# Side-chain replacements in a minibinder for a DUF1826 protein

The target was a DUF1826 domain-containing protein from Rhodobacterales.

Target sequence: MLDLPRIATAMNASPDPRVLLTLGAEGVSLALWQRGLPDGLAAWLDGLPLEQLPRMRRTLPSAKVADAVRAACREAGATECADALAEEVATIARQATMALAAPMLEVRLSVSAGQPCPKWHVDAVPGRVLCTLRGPGTEFGPMDANGGAQSVHHMARGSVGAFRGALWPGRDLAGIVHRSPPATDGAPRLLLVIDPVDDLGAC

Starting minibinder sequence: MADLDELLERSGADYVFLLPFGGARMLVYVRPDDDDEWDVEIESDARSEEQAEYFRRILANILPPLPFEFPIRVR

Backbone model:
């Protein structure tokens, strides 16, 4: 019998952040770290107008993430809980480094008022870590025959999902699709996105 | 189907794994038994030996990466 690739559809969840390490196990395409945001941070983020939500796209090791988030808050002009946000994002980035086996990360704070990724998809990256910091959570589910979701699951705000992407190494194909949730008209959404980046070696 | 967060809350388990395969599914709950052991409870609606064998294989691959410093008991 030919040894054909299988579609990995296991979805693992725990309040223990070490569940994210199960992303590397055969058959797994999603590891979900169940958590919420501190109430003060959540309330602060909910009170910011769209133009004052922090935006960021940086390639850096996890140790530099807190300072980068603080800088993004200063640039946005809203710093009351910038330290709390920086610590939350840095904590998630440290876990992402381990889950993605990547010492360098591309870290994005993405602000939207619509549904920027409305179609079910697997990302064209090795892996991706997602966390909704404001607004409705990412939707996900096992891939059906048409590239959509067989069933729809929802990430809670503050939960951290590590997804296999299309470029995940090994024999299994990523079998969990995700999409941005339906938009609430005019309401901002803040999404944390972390991708692995190989260290760009200088010759 | 209940969301993974709801399954965690309702079960009181430390970990929940959900594996759909071929129209069947496996749910795995991992709970502490005492300081030295972890209990694994499995719910599966496998209809064939092939599905059951696949579920057993994937479970064996999922459990070792978890932070289990103690023996695991499957029920």
């Amino acid at each position: 019998m030919l040894d054909l690739p299988r579609i990995a559809t296991a979805m693992n969840a725990s309040p223990d952040p070490r569940v994210l390490l199960t992303l590397g196990a055969e058959g797994v395409s999603l590891a979900l770290w169940q958590r919420g945001l501190p109430d003060g941070l959540a309330a602060w983020l909910d009170g910011l107008p769209l133009e004052q939500l922090p935006r960021m796209r940086r390639t850096l090791p996890s140790a530099k993430v807190a300072d980068a988030v603080r800088a993004a808050c200063r640039e946005a002009g809203a710093t009351e809980c910038a330290d709390a946000l920086a610590e939350e994002v840095a904590t998630i980035a440290r876990q992402a480094t381990m889950a993605l086996a990547a010492p360098m990360l591309e870290v994005r704070l993405s602000v939207s008022a619509g549904q920027p990724c409305p179609k079910w998809h697997v990302d064209a990256v090795p892996g991706r870590v997602l966390c909704t910091l404001r607004g409705p959570g990412t939707e996900f589910g096992p891939m059906d025959a048409n590239g959509g979701a067989q069933s729809v699951h929802h990430m809670a705000r503050g939960s951290v999902g590590a997804f296999r992407g299309a470029l995940w190494p090994g024999r299994d194909l990523a079998g969990i699709v995700h999409r941005s949730p339906p938009a609430t008209d005019g309401a901002p959404r803040l999404l944390l996105v972390i991708d692995p980046v190989d260290d760009l070696g200088a010759c | 189907m209940a969301d993974l967060d709801e399954l965690l809350e309702r079960s009181g388990a430390d970990y929940v794994f959900l594996l759909p395969f071929g129209g069947a599914r496996m749910l795995v709950y991992v709970r502490p038994d005492d300081d030295d052991e972890w209990d694994v409870e499995i719910e599966s609606d496998a209809r064939s030996e092939e599905q059951a064998e696949y579920f057993r294989r994937i479970l064996a691959n999922i459990l070792p990466p978890l932070p289990f410093e103690f023996p695991i008991r499957v029920r």

All structures and outcomes described here were computed, and none was measured.

1. Replacing binder Leu4 with Val and Arg57 with His sent computed binding far below that of the starting design, which remained the baseline. Leu4, in the first helix, had rested against target Ala13, Leu32 and Phe140. Arg57, in the second helix, had formed a salt bridge with target Glu26 while lying near the like-charged target Arg6. The variant could not be placed reliably on the target. A shorter hydrophobic side chain or a lost charge pair could each have been responsible.

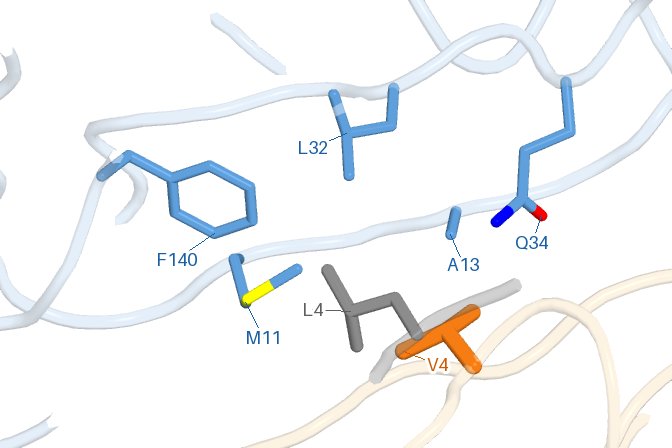
Binder Leu4 to Val near target Ala13, Leu32 and Phe140, with the old side chain gray, the new one orange and target residues blue. These views use one predicted model apiece and draw its polar contacts as dashes; the text counts only contacts that most of the models share.

2. Binder Tyr54 to His outperformed the baseline in silico and was carried forward. The tyrosine, in the second helix, had lain against target Arg6, whereas the smaller histidine had no persistent partner. Elsewhere, binder Asp3 gained packing and a hydrogen bond to the backbone at target His154, and binder Ile58 lost contact with target Glu26. The benefit may have come from a small shift in how the binder sat, since the contacts at position 54 did not explain it.

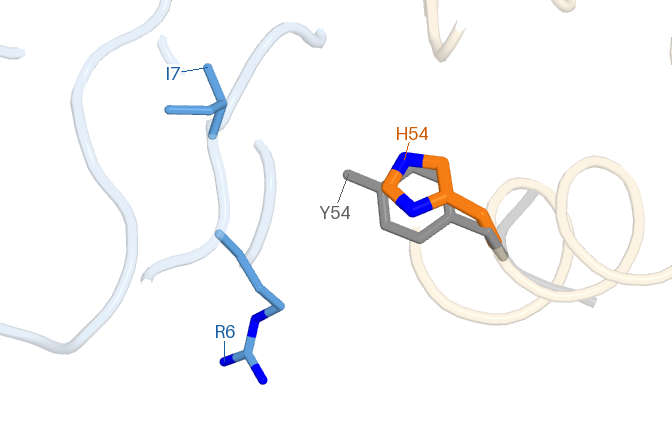
Binder Tyr54 to His, with target Arg6 and Ile7.

3. With Ile58 to Val and Asn61 to Arg, the binder was far less likely to bind, by the model, and the baseline stood. Both positions lay in the second helix, facing a target loop: Ile58 had touched target Gly27, and Asn61 had packed against and hydrogen-bonded to target Glu26. Arginine might seem a natural partner for that glutamate, yet no dependable complex emerged. Its length may have been hard to accommodate, although the two replacements were not separated.

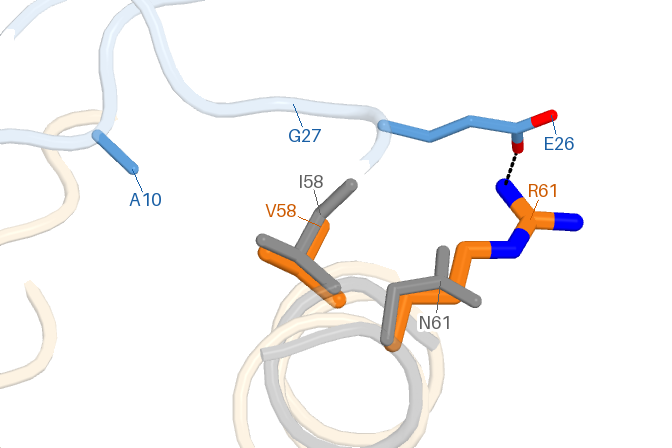
Binder Ile58 to Val and Asn61 to Arg, with target Ala10, Glu26 and Gly27.

4. Binder Leu18 to Ile with Arg57 to Gly underperformed severely in silico and was discarded. Leu18, in the first strand, had paired backbone to backbone with target Met11 and packed against it. In this baseline, Arg57 had only its proximity to target Arg6. The variant's binding mode was unresolved. Isoleucine branches closer to the backbone and may have fitted target Met11 poorly, while glycine could have destabilized the second helix.

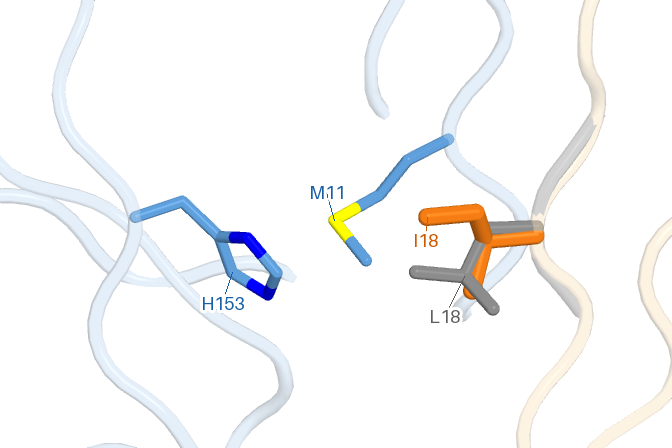
Binder Leu18 to Ile beside target Met11 and His153.

5. Binder Phe17 to Leu and Leu18 to Phe together drove computed binding sharply down, and neither was kept. These neighbors in the first strand had contacted target Asn12 and Met11, respectively. Exchanging them preserved the strand's hydrophobic character but left the model without a credible bound arrangement. This suggested that side-chain shape mattered at one or both positions.

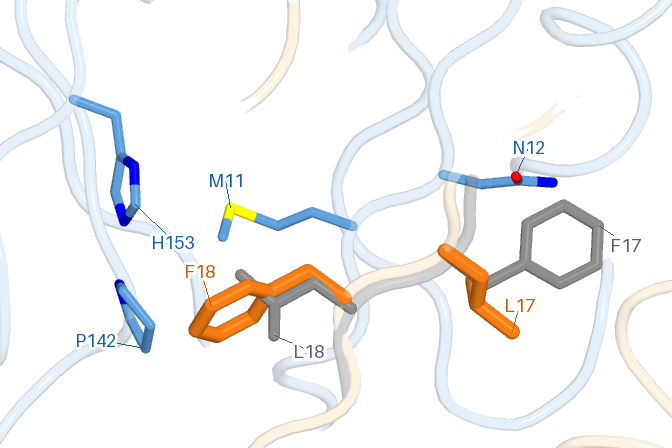
Binder Phe17 to Leu and Leu18 to Phe, with target Met11, Asn12, Pro142 and His153.

6. When binder Ile58 was changed to Thr, computed binding went up, and the variant became the baseline. Threonine kept the contact with target Gly27, while the hydrogen bond from binder Asn61 moved from the side chain of target Glu26 to its backbone. A smaller, more polar residue may have let the second helix settle more comfortably against this loop.

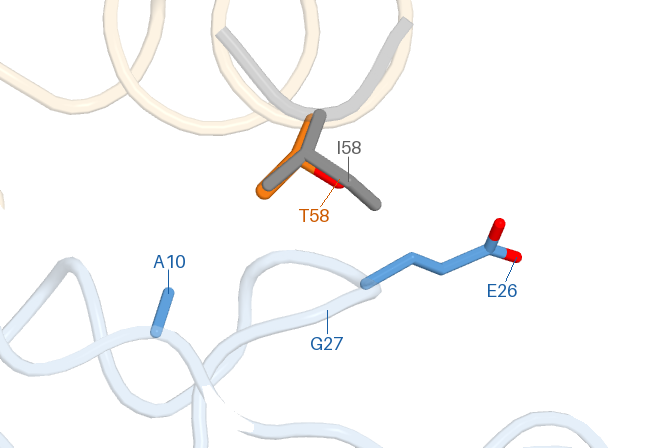
Binder Ile58 to Thr near target Ala10, Glu26 and Gly27.

7. The model rated a binder carrying Asp36 to Gly and Asn61 to Gln much less likely to bind, so the baseline was retained. Asp36, in the third strand, had made no lasting target contact, whereas Asn61 had bonded to the backbone of target Glu26. No reliable placement was found for the variant. Glutamine's extra methylene could have carried the amide past its partner, but an effect of glycine on the binder's fold could not be excluded.

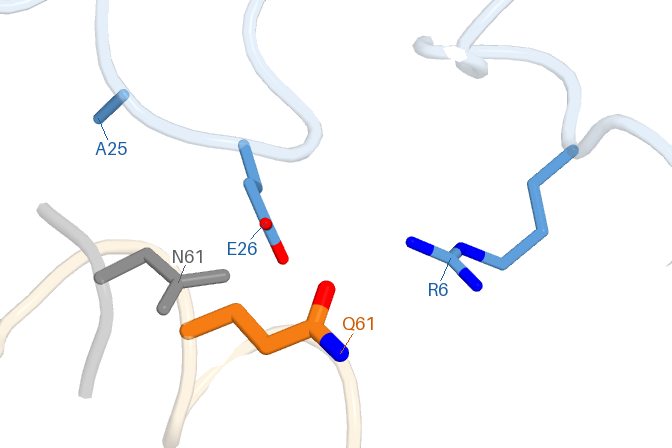
Binder Asn61 to Gln, with target Arg6, Ala25 and Glu26.

8. Binder Leu18 to Glu with Arg57 to Gln lowered computed binding greatly and was rejected. Glu18 kept both the backbone pairing and the packing with target Met11, and Gln57 removed the like-charge approach to target Arg6 without forming a steady contact. However, binder Pro20 lost contact with target Met11, binder Thr58 left target Gly27, and binder Asn61 lost its hydrogen bond to target Glu26. A carboxylate against a nonpolar methionine was a plausible cause, though its effect was not isolated.

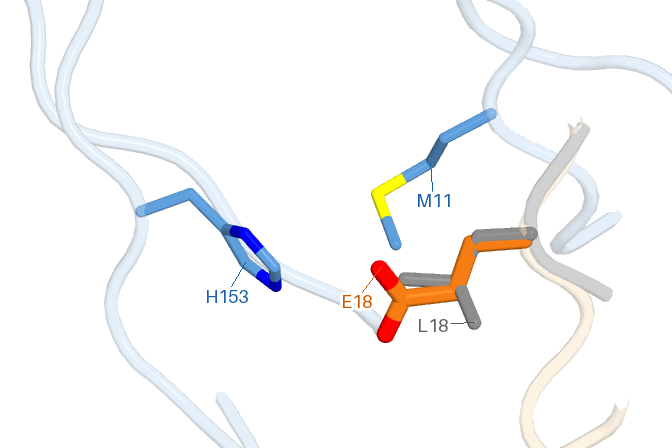
Binder Leu18 to Glu beside target Met11 and His153.

9. The variant combining binder Pro20 to Glu and Val74 to Phe underperformed in silico, leaving the baseline unchanged. In the first strand, Glu20 retained proline's backbone hydrogen bond to target Thr9 and its contact with target Pro142, but not its packing against target Thr9 and Met11. A charged side chain may have suited this largely nonpolar patch poorly. Position 74, in the fourth strand, had no steady target contact with either residue, so any effect there was probably indirect.

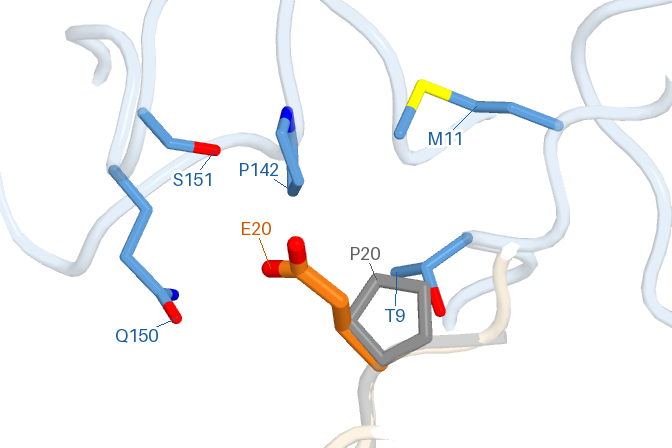
Binder Pro20 to Glu among target Thr9, Met11 and Pro142.

10. Binder Asn61 to Trp, on its own, made binding far less likely by the model and was not adopted. The asparagine had lain against target Glu26 and bonded to its backbone, whereas the tryptophan variant gave no trustworthy complex. The bulky indole probably could not reproduce that close polar contact with the target loop.

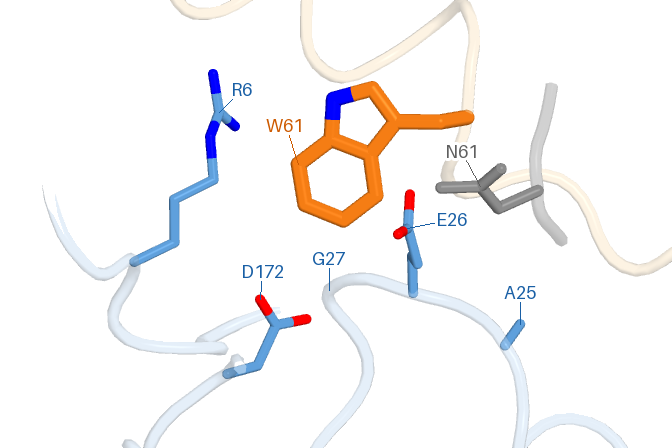
Binder Asn61 to Trp, with target Arg6, Ala25, Glu26, Gly27 and Asp172.

11. After binder Leu8 to Glu and Pro20 to Lys, computed binding fell steeply, and the baseline stayed in place. Leu8, in the first helix, had nestled among target Ala13, Ser14, Pro15 and Gln34, and Pro20 had met target Thr9, Met11 and Pro142. The variant's position on the target was uncertain. Both replacements put charge where a nonpolar side chain had packed, and either could have carried a cost for shedding water.

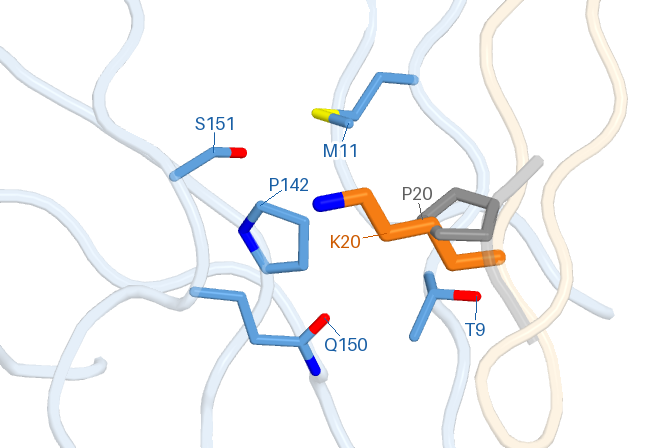
Binder Pro20 to Lys, overlaid on the earlier design's pose, with target Thr9, Met11 and Pro142.

12. Binder Asn61 to Glu underperformed the baseline by a wide margin in silico and was dropped. Glu61 still touched target Glu26, but the hydrogen bond was gone and two negative charges now lay close together. Binder Ile62 also lost contact with target Asn12. Repulsion probably contributed, although the arginine, glutamine and tryptophan variants were consistent with a broader preference for asparagine's short amide.

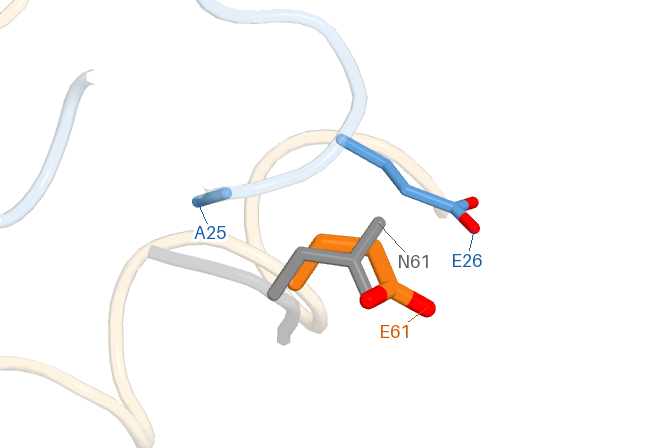
Binder Asn61 to Glu next to target Ala25 and Glu26.

13. Binder Leu19 to Ile was more likely to bind, by the model, and entered the baseline. Both residues packed against target Ala10 from the first strand, so the contacts did not account for the gain. Beta-branched residues generally favor strand conformations, and isoleucine may have steadied this part of the segment that paired with the target.

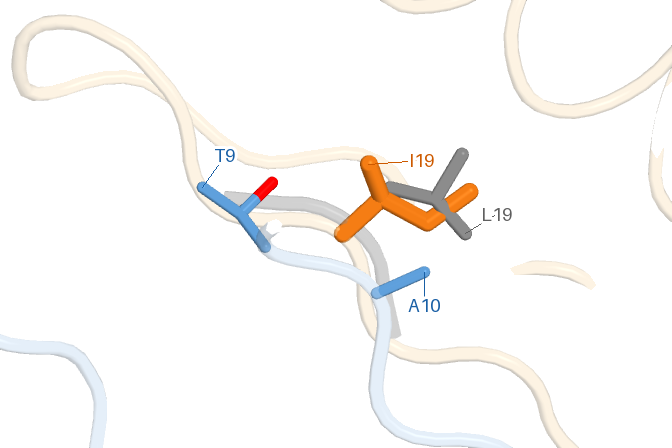
Binder Leu19 to Ile, with target Thr9 and Ala10.

14. Binder Asp5 to Glu and Pro20 to Ala raised computed binding, and both were carried forward. In the first helix, Asp5 had only touched target Gln34. The longer Glu5 packed against target Leu32 and Gln34 and hydrogen-bonded to target Gln34, Ser159 and the backbone of Ala156. Binder Glu9 also engaged target Gln34, and the backbone of binder Leu4 bonded to target His153, although binder Tyr15 stopped packing against target Asp16. Ala20 kept the backbone bond to target Thr9 and the contact with target Pro142 but gave up proline's other packing. The new polar network was a likely source of the gain, but neither replacement was tested alone.

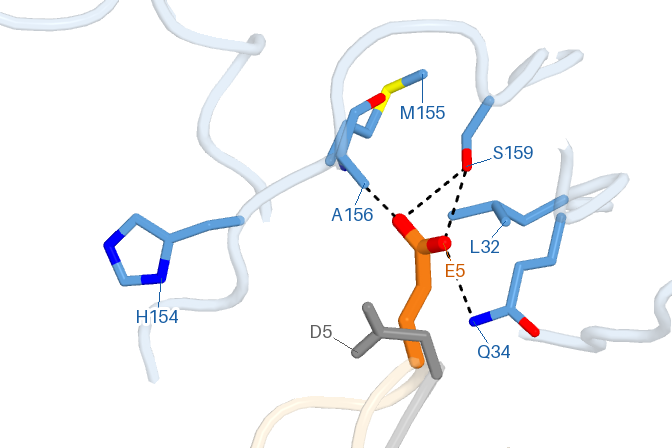
Binder Asp5 to Glu among target Leu32, Gln34, Ala156 and Ser159.

15. With Phe21 to Lys and Pro65 to Ala, the binder outperformed the baseline in silico and replaced it. Pro65, late in the second helix, had only grazed target Leu21 and Ala25, whereas Ala65 sat against target Thr22. In the first strand, Phe21 had lacked a steady partner, and Lys21 just brushed target Gln150. The backbones of binder Gly23 and Ala24 gained hydrogen bonds to that glutamine, and binder His54 gained one to target Thr9, while binder Met1 left target His153. Alanine's better fit to a helix or a rearrangement near Lys21 could have helped.

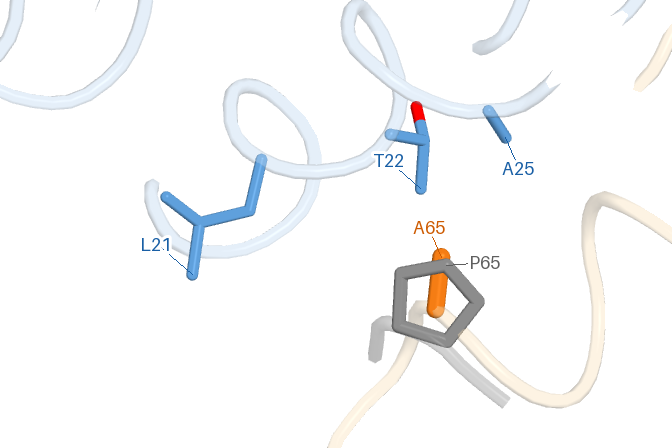
Binder Pro65 to Ala near target Leu21, Thr22 and Ala25.

16. Binder Tyr29 to Phe left computed binding essentially unchanged, and the baseline was kept. Neither residue made a persistent target contact from this position in the second strand, so the hydroxyl group appeared to matter little to the interface.

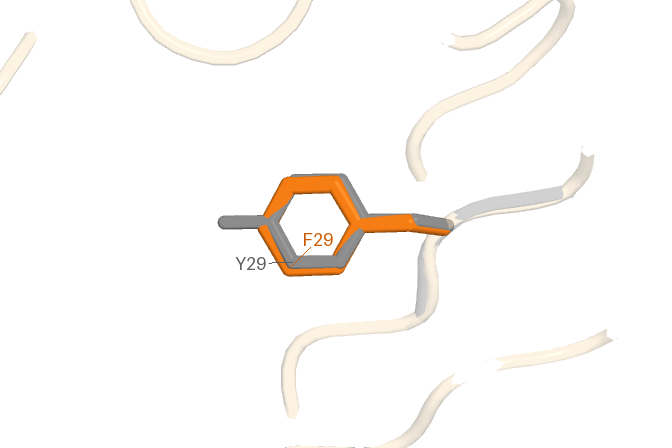
Binder Tyr29 to Phe, with no target residue close enough to be drawn.

17. Binder Arg25 to His with Ser48 to Thr performed about as well as the baseline in silico and was not carried forward. Position 25 lay in the second strand and position 48 in a loop. Neither engaged the target steadily before or after replacement, which was consistent with the neutral result.

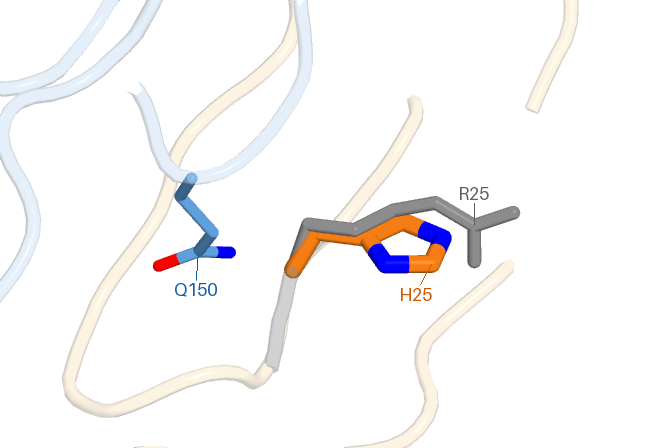
Binder Arg25 to His, with target Gln150.

18. A binder with Phe68 to Asp was about as likely to bind as the baseline, by the model, and did not displace it. This loop position had no stable target contact in either form. Binder Arg57 gained packing against target Arg6 while binder Leu66 lost it against target Thr22, changes that may have been minor or offsetting.

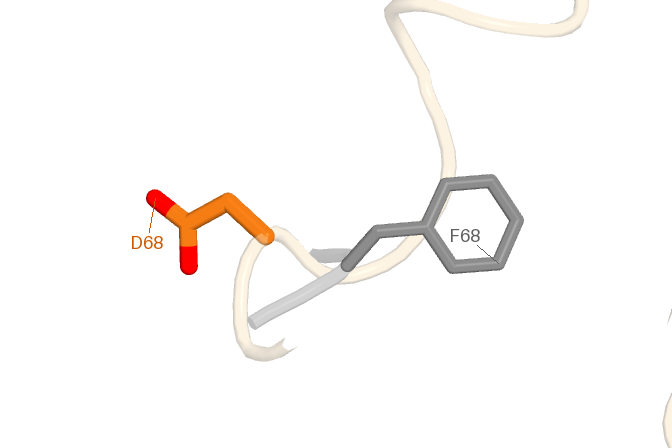
Binder Phe68 to Asp, with no target residue near enough to be shown.

The best design overall was variant 15, which far outperformed the starting design in silico and had a confidently predicted interface. It carried the binder replacements Asp5 to Glu, Leu19 to Ile, Pro20 to Ala, Phe21 to Lys, Tyr54 to His, Ile58 to Thr and Pro65 to Ala.

Final minibinder sequence: MADLEELLERSGADYVFLIAKGGARMLVYVRPDDDDEWDVEIESDARSEEQAEHFRRTLANILPALPFEFPIRVR

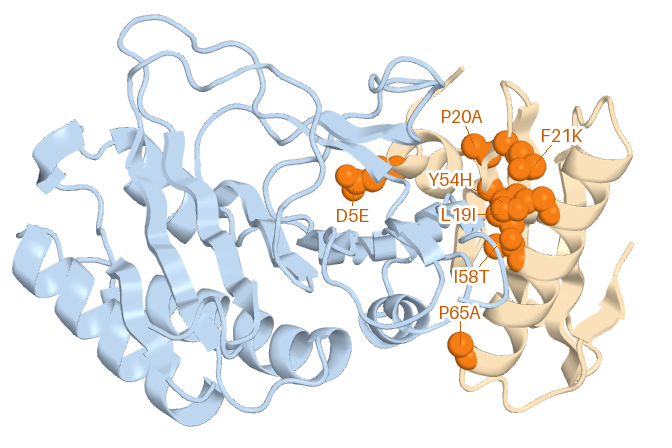
The whole final complex, with the target pale blue, the binder pale orange and the side chains that differ from the start as orange spheres.

Taken together, the predictions favored a binder strand paired with the target's strand and supported by two helices. Binder Val16 and Leu18 formed backbone pairs with target Ala13 and Met11, and the backbones of binder Asp14 and Ala20 bonded to target Ser14 and Thr9. The preferred side chains along the middle and end of this contact were nonpolar: binder Phe17 against target Asn12, binder Leu18 against target Met11, beta-branched binder Ile19 against target Ala10, and a compact, uncharged residue at binder position 20 against target Pro142.

In the binder's first helix, the model favored leucines at positions 4 and 8, covering the surface around target Ala13, Pro15 and Phe140, and a glutamate at position 5, long enough to hydrogen-bond to target Gln34, Ala156 and Ser159. In the second helix, it favored modestly sized polar residues, with binder His54 at target Thr9, binder Thr58 at target Gly27 and especially binder Asn61 at the backbone of target Glu26. Nonpolar binder Ile62, Ala65 and Leu66 completed this face against target Val28 and Thr22.

The predictions argued most directly against a bulky or acidic residue at binder position 61. On the weaker evidence of paired replacements, they also disfavored charge at binder positions 8, 18 and 20, a shorter side chain at position 4, and altered shapes at positions 17 and 18. Variants that changed only binder positions without steady target contacts brought no predicted gain in binding.